Changes to a minibinder against a cupin type-2 domain-containing protein

The starting design was a helical minibinder of 80 residues, modelled against a cupin type-2 domain-containing protein, or possibly a single domain of it. Nothing was tested in the lab, so all the structures and binding outcomes here are computed predictions.

Target sequence: MSTIIRKNFDAPEETRPFEQGKGKLDLVDLDSGPVGRAVFEPGWQWSLHVKPIAGTDSCQAPHMGYCLSGRLAVRMDDGEQEEFGPGDLMVVPPGHDAWVVGDEACVMLDWQGVADYAKR

Starting binder: SEMERILRAPMDQMSPEELQALAEKLMVTIDWAEDEGIKGAKELRKEFQAFLAGADFEKPEDEEEFFKLFMRFLRLLANQ

Here is the predicted structure of the unmutated complex.
């Protein structure tokens, strides 16, 4: 059975701020879990601004995301690194750090791993 | 393409339940894209909603159709 569901990230059901005002995750909820739009401000780094909330040595959330604007670098625990810019699909497994590249905010859609991301 | 390869690899690792959840999340994202004025999003939303209403992710052909619709959405965003 289908039911029409319409939601918008500009009217999120939940917003989770990162530490030190370095951005936020806006969530819209579904029965199957949330989907997110993240804004990462310049100077954001997971290990500085989300790790205090998560409490793990590195980010353990898998991500399937899409970069709408800005640039984000991701470094896996094994040292592999990649950079994502506007138009790039980002698929990363658990076990990484990440940071904004440059002086513009990075805006990402994320379909996976956001249920507990930055959740206090 | 590179984007196709990047999307297909994780989708191949997903259970039918995980694919169903991802498809529902994509539906909401297409709604958002329509509200943002992304051209083509309204037509894609209609087609995707009809697909999702009858989809069975135990069937490889429905997984393949989902992959094609997902790719179409990503191309809309890229061409914006």
């Amino acid at each position: 059975m289908s039911t029409i569901i319409r939601k918008n990230f500009d009217a999120p059901e939940e917003t989770r701020p990162f530490e030190q005002g370095k951005g936020k995750l806006d969530l819209v909820d579904l029965d199957s879990g949330p989907v997110g739009r993240a804004v990462f401000e310049p100077g954001w780094q997971w290990s500085l601004h989300v790790k205090p909330i998560a409490g793990t040595d590195s980010c353990q959330a898998p991500h399937m995301g899409y970069c709408l604007s800005g640039r984000l670098a991701v470094r896996m625990d094994d040292g592999e690194q990649e950079e994502f810019g506007p138009g790039d699909l980002m698929v990363v497994p658990p076990g990484h750090d990440a940071w904004v590249v440059g002086d513009e905010a990075c805006v990402m859609l994320d379909w996976q791993g956001v249920a507990d991301y930055a959740k206090r | 393409s590179e984007m196709e390869r990047i999307l297909r690899a994780p989708m191949d690792q997903m259970s039918p339940e995980e694919l169903q959840a991802l498809a529902e999340k994509l539906m909401v994202t297409i709604d958002w894209a329509e509200d943002e004025g992304i051209k083509g999003a309204k037509e894609l939303r209609k087609e995707f909603q009809a697909f999702l209403a009858g989809a069975d992710f135990e069937k490889p052909e429905d997984e393949e159709e989902f992959f094609k619709l997902f790719m179409r959405f990503l191309r809309l965003l890229a061409n914006q």

The binder laid three helices against the target's strands and nearby loops. On helix 1, Met3, Ile6, Leu7 and Pro10 covered a patch formed by target Met64, Leu89 and Val91. Helix 2 ran past target Leu30 and Trp111 toward the N-terminal loop, where it met Arg6, Asn8 and Phe9. On helix 4, Phe70, Leu74 and Leu77 lay across target Trp111, Leu89 and Tyr66. Each mutant was made from the working design, meaning the best one up to that point, and compared with it.

1. K25Y changed a helix 2 lysine that packed against target Leu30, Gly33, Val35 and Trp111 and hydrogen-bonded to the Trp111 backbone. The mutant was expected to be a much weaker binder, and it had no reliable pose. Lysine offers a slim, flexible hydrocarbon chain with a hydrogen-bond donor at the tip, a combination that a rigid ring probably could not reproduce here.

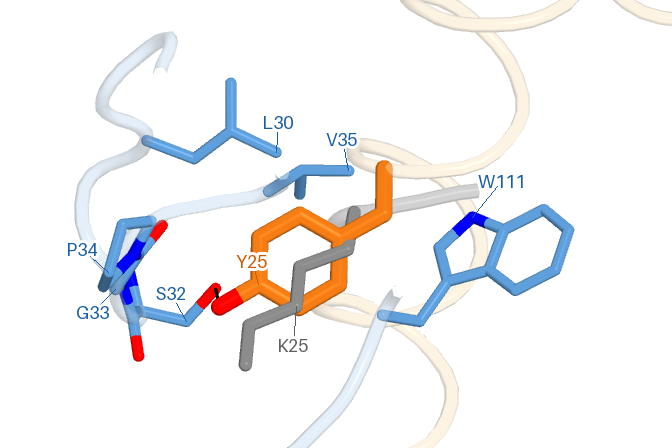
K25Y beside target Leu30, Gly33, Val35 and Trp111, with the old side chain in gray, the new one in orange and target residues in blue. Only one of the repeated predictions is pictured each time, with dashes for its possible hydrogen bonds; the discussion ignores those that don't recur across predictions.

2. L26R replaced the next residue along, which only grazed target Trp111. A much weaker binder was predicted, with no trustworthy placement on the target. The loss of so light a contact hardly explains that. Possibly the leucine supported the binder's own fold, or a charge was unwelcome so near the hydrophobic interface.

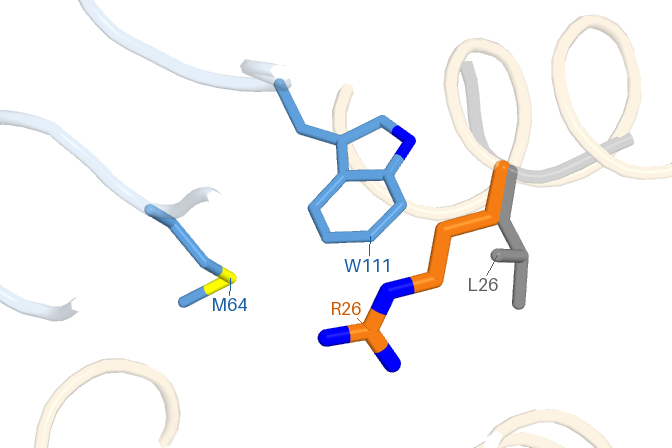
L26R laid onto the earlier design's pose, near target Met64 and Trp111.

3. K25P put proline in place of the lysine lying between target Leu30 and Trp111. This too was expected to be a far weaker binder, and no dependable pose emerged. Proline lacks both the reach and the amine of lysine, and it may also have distorted helix 2.

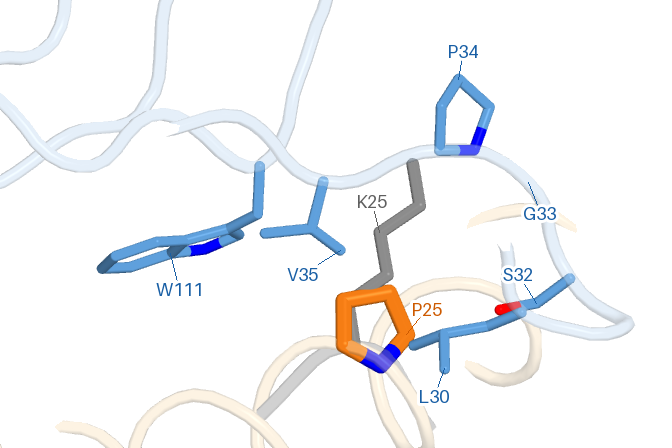
K25P with target Leu30, Gly33, Val35 and Trp111.

4. V28E altered a helix 2 valine that rested on target Leu30. The prediction was for a much weaker binder, whose position on the target was uncertain. A carboxylate is costly to strip of water, and a leucine offers it nothing in return, which may account for the result.

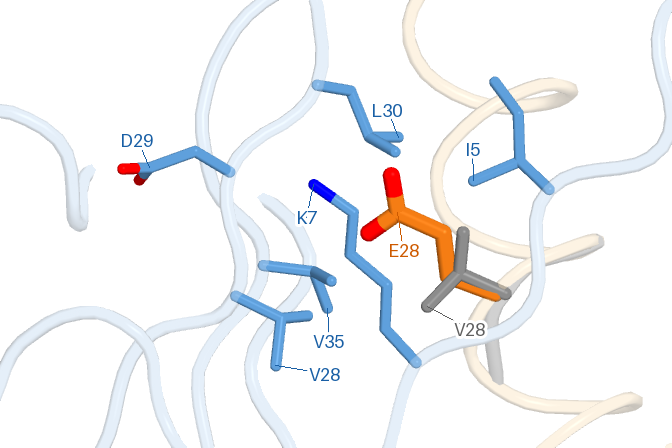
V28E laid onto the earlier design's pose, with target Leu30 and its neighbours.

5. D35E lengthened a helix 2 aspartate that formed a salt bridge with target Arg6 and a hydrogen bond with Asn8. Expected binding was about the same, and the starting design stayed in place. Glu35 kept the salt bridge but lost the hydrogen bond, which suggests that the Asn8 contact was dispensable with the charge pair intact.

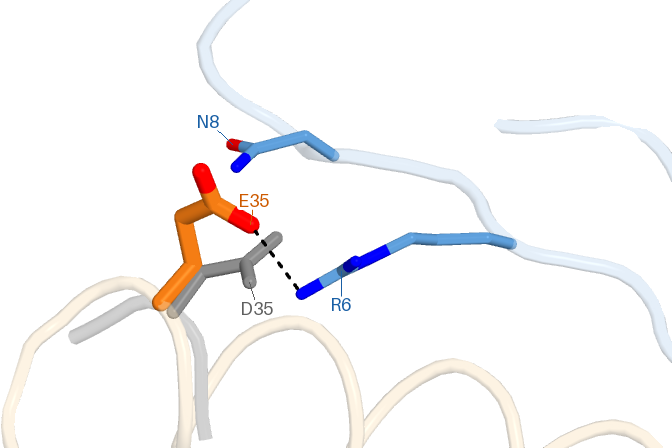
D35E next to target Arg6 and Asn8.

6. M14W changed a binder loop residue that brushed target Met64 and Gln112. The mutant came out as a much weaker binder in the prediction, without a convincing pose. Those faint contacts offer no explanation, though a bulky indole may have been hard to fit where a flexible methionine had been.

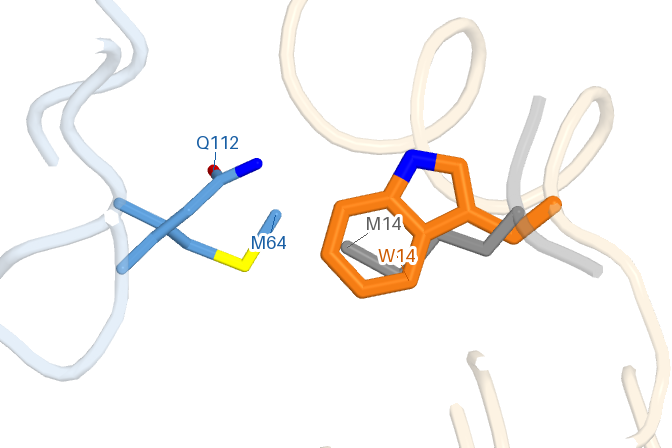
M14W near target Met64 and Gln112.

7. P10V replaced the helix 1 proline that sat on target Met64 and Val91. This mutant was expected to be a stronger binder, and it became the working design. Val10 touched the same residues, while binder Leu74 lost its packing on target Leu89, so the contacts do not account for the gain. Valine may simply have fitted this hydrophobic patch better.

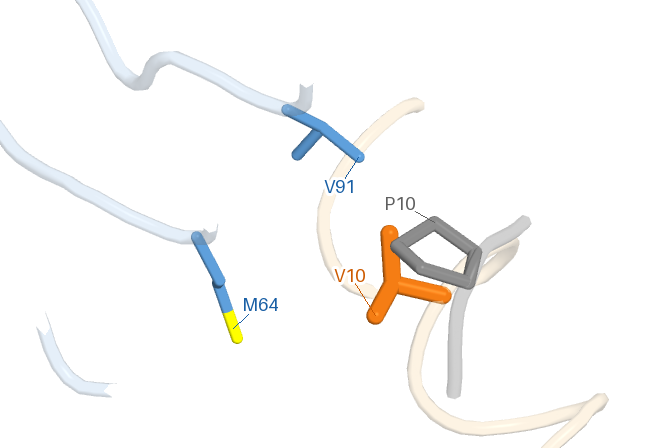
P10V against target Met64 and Val91.

8. R45K changed a helix 3 arginine that lay close to the like charge of target Arg6. The result was expected to be a weaker binder and was set aside. Lys45 made no lasting contact with the target, and binder Gln20 picked up one with target Met1. Moving a positive charge away from Arg6 might have been expected to help, so the contacts leave this loss unexplained.

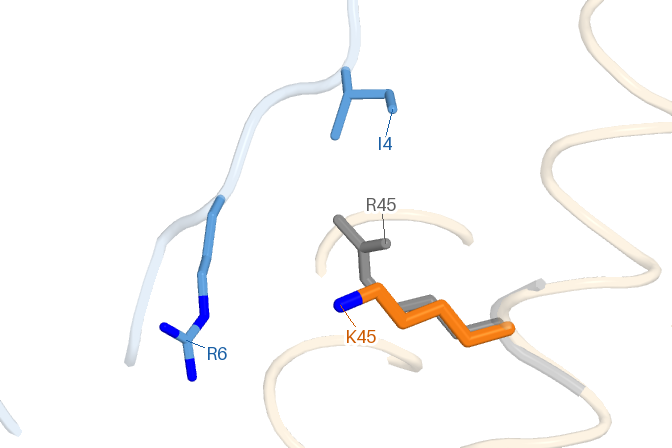
R45K near target Ile4 and Arg6.

9. V10Y enlarged the valine packed on target Met64 and Val91. A stronger binder was predicted, and Tyr10 was carried forward. The tyrosine kept that packing and also reached target Gln112, lying against it and forming a hydrogen bond. Elsewhere, binder Leu74 regained target Leu89 but lost a backbone hydrogen bond to Tyr66. The likely advantage was a ring that covered the hydrophobic patch while carrying a polar tip to its edge.

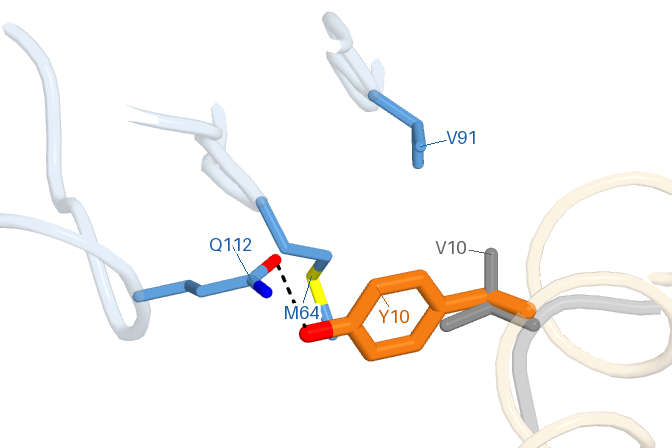
V10Y with target Met64, Val91 and Gln112.

10. L74M swapped a helix 4 leucine that packed on target Tyr66 and Leu89. The mutant was expected to be a weaker binder, so leucine stayed. Met74 touched the same residues and even restored the backbone hydrogen bond to Tyr66. That does not explain a loss, although the branched, less flexible leucine may have been the closer fit.

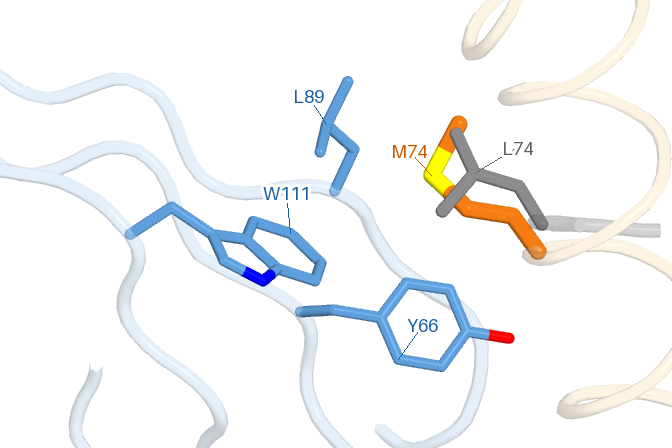
L74M with target Tyr66, Leu89 and Trp111.

11. W32N replaced a helix 2 tryptophan that lay on target Phe9 and Leu68. The prediction again pointed to a weaker binder. Asn32 still touched Phe9 and hydrogen-bonded to its backbone, but no longer reached Leu68. Binder Leu26 and Thr29 gained packing on target Trp111 and Phe9 respectively, and the Leu74 backbone bond to target Tyr66 returned. Apparently these additions did not make up for the broad nonpolar face of the indole.

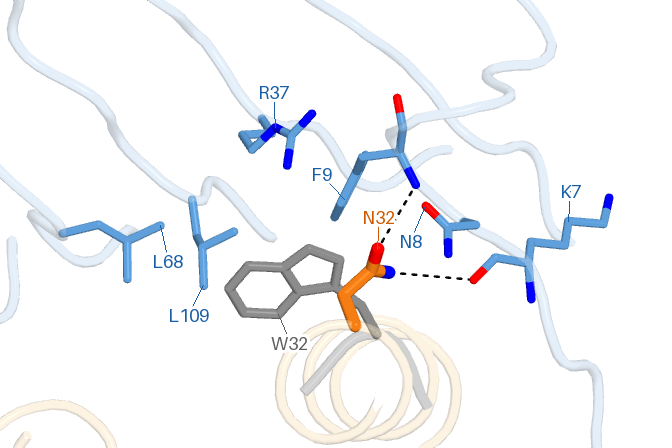
W32N among target Phe9, Leu68 and Leu109.

12. L7W enlarged a helix 1 leucine that, in the working design, only skimmed target Met64 and Leu89. It was expected to be a weaker binder and was dropped. The binder took up a different pose, with Trp7 on target Pro62, Val92 and Pro93. The large ring may not have fitted the original arrangement, and its new contacts came with a less favorable one.

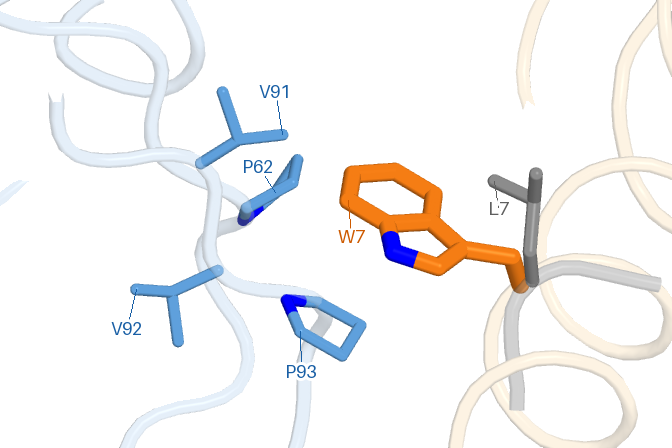
L7W with the old binder laid onto the new pose, near target Pro62, Val92 and Pro93.

13. L77S shortened a helix 4 leucine resting on target Tyr66. For this mutant the expectation was a weaker binder. Ser77 still touched Tyr66, binder Phe73 gained packing on target Leu109 and Trp111, and the Leu74 backbone bond to Tyr66 reappeared. Even so, a small polar side chain probably covered the aromatic ring less well than leucine did.

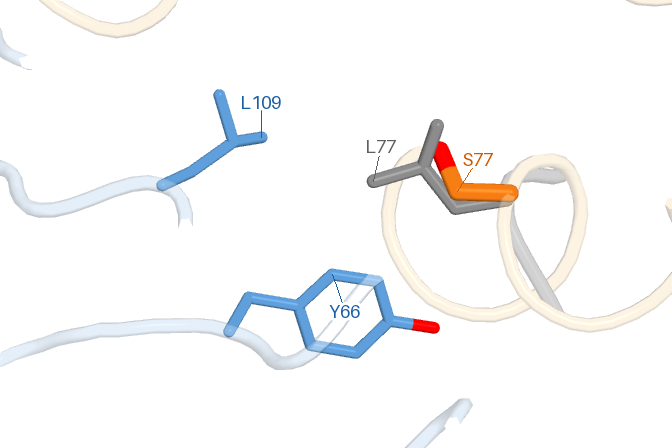
L77S with target Tyr66 and Leu109.

14. K25Y was tried again, now alongside Tyr10, with binder Lys25 still packed among target Leu30, Gly33, Val35 and Trp111 and bonded to the Trp111 backbone. As before, it was expected to be a much weaker binder, and no reliable pose was found. The gain on helix 1 apparently could not compensate for losing the lysine.

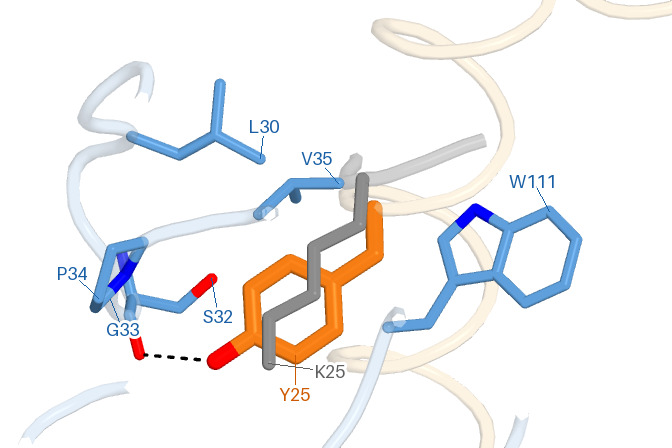
K25Y in the Tyr10 design, with target Leu30, Gly33, Val35 and Trp111.

15. I6Y put an aromatic ring in place of the helix 1 isoleucine packed on target Leu89 and Val91. A far weaker binder was predicted. Tyr6 lost Val91 and only grazed Leu89, which binder Leu74 also stopped packing against. Binder Trp32 gained a contact with target Asn8, and the Leu74 backbone bond to Tyr66 returned. The ring was probably too large to settle where the isoleucine had been.

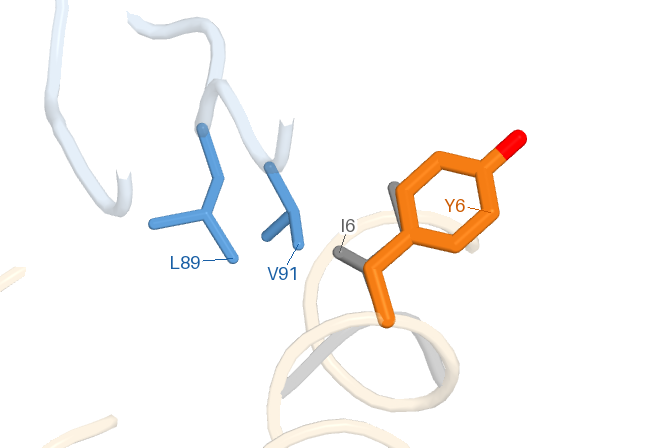
I6Y beside target Leu89 and Val91.

16. Y10L replaced the tyrosine that covered target Met64 and Val91 and hydrogen-bonded to Gln112. The mutant was expected to be a much weaker binder, and its placement was unreliable. Leucine cannot make that hydrogen bond, but neither could valine or proline, and both had given a defined pose. Side-chain shape may have mattered, though the size of the drop remains unexplained.

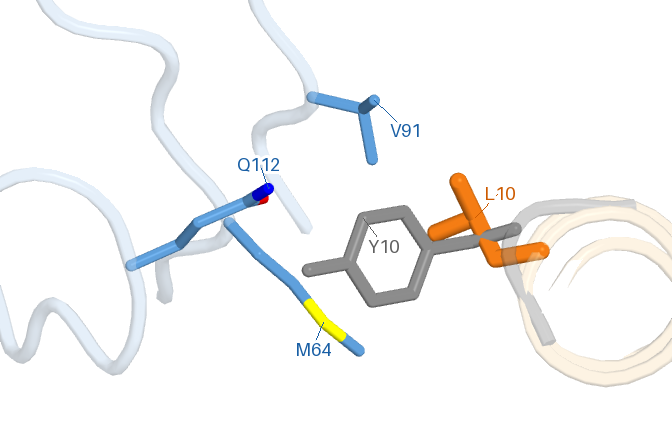
Y10L with target Met64, Val91 and Gln112.

17. D31Q changed a helix 2 aspartate that by now made only glancing contact with target Lys7. This one was expected to be a stronger binder and became the working design, with Tyr10 retained. Gln31 hydrogen-bonded to the backbone of target Ile5. Glutamine is longer than aspartate and can donate hydrogen bonds as well as accept them, which probably let it engage the exposed main chain of this loop.

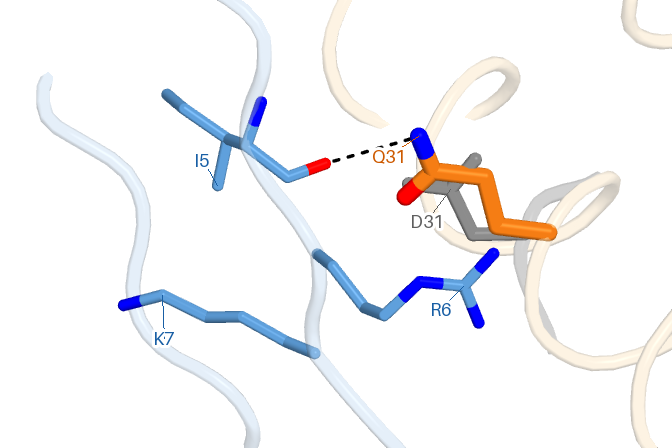
D31Q next to target Ile5, Arg6 and Lys7.

18. I6V trimmed a carbon from the isoleucine on target Leu89 and Val91. The mutant was expected to be neither a stronger nor a weaker binder to any clear degree, and Ile6 was kept. Val6 held the same contacts. Taken with I6Y, this suggests that the site suited a compact, branched aliphatic side chain.

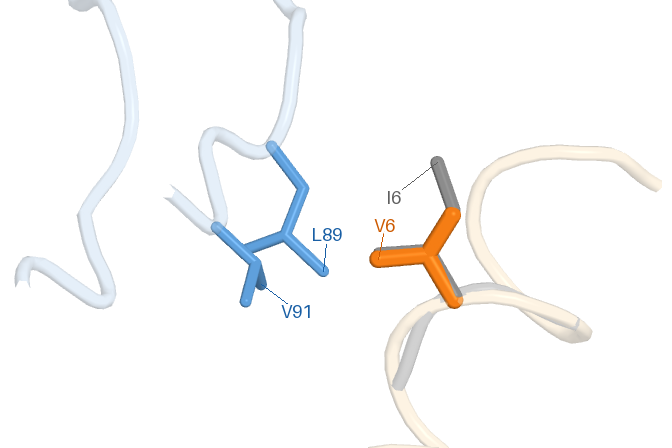
I6V against target Leu89 and Val91.

19. K25S shortened the lysine that packed on target Leu30, Gly33, Val35 and Trp111 and bonded to the Trp111 backbone. The prediction was for a much weaker binder. Ser25 made only faint contact with target Leu30, Ser32, Val35 and Trp111, and the hydrogen bond was gone. Since tyrosine and proline had also fared poorly, the site seemed to need lysine's particular mix of length, flexibility and a charged tip.

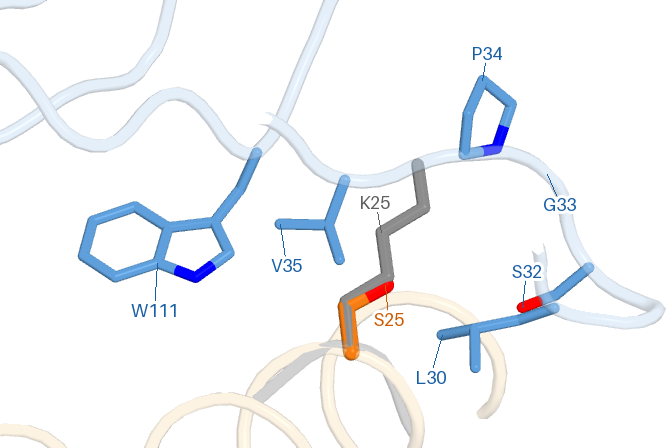
K25S with target Leu30, Ser32, Val35 and Trp111.

The best design overall was mutant 17, which differed from the start by P10Y + D31Q, position 10 having passed through valine on the way. It was expected to be a much stronger binder than the starting design, and its interface was modelled with confidence.

Final binder: SEMERILRAYMDQMSPEELQALAEKLMVTIQWAEDEGIKGAKELRKEFQAFLAGADFEKPEDEEEFFKLFMRFLRLLANQ

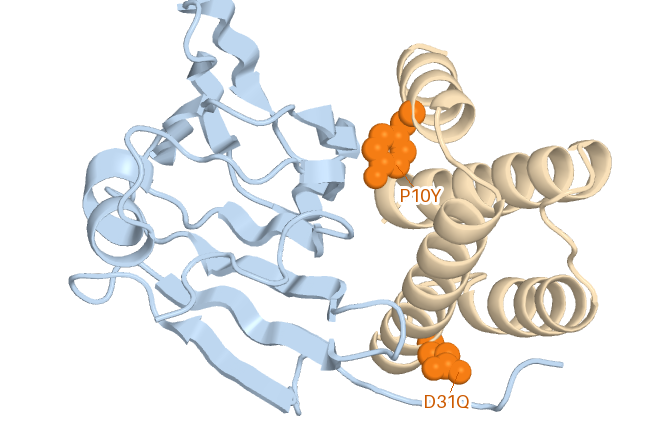
The whole final complex, with the target in pale blue, the binder in pale orange and the side chains that differ from the start as orange spheres.

For this target, the predictions favored a hydrophobic center with well-placed polar contacts around it. On binder helix 1, that meant isoleucine or valine at position 6 against target Leu89 and Val91, and tyrosine at 10 to cover Met64 and Val91 and reach Gln112. On helix 2, they favored lysine at 25 between target Leu30 and Trp111, nonpolar valine at 28 on Leu30, and tryptophan at 32 over Phe9 and Leu68. Along the target's N-terminal loop, glutamine suited binder position 31, and either acidic residue served at 35 opposite Arg6. On helix 4, leucine was preferred at both 74 and 77, against target Tyr66.

The predictions argued against replacing binder Lys25, and against large aromatic rings at 6, 7 or 14, the charged side chains tried at 26 and 28, and small polar ones at 32 or 77. Mild-looking swaps were not always safe either: leucine at 10, lysine at 45 and methionine at 74 all lowered predicted binding, for reasons the contacts did not reveal.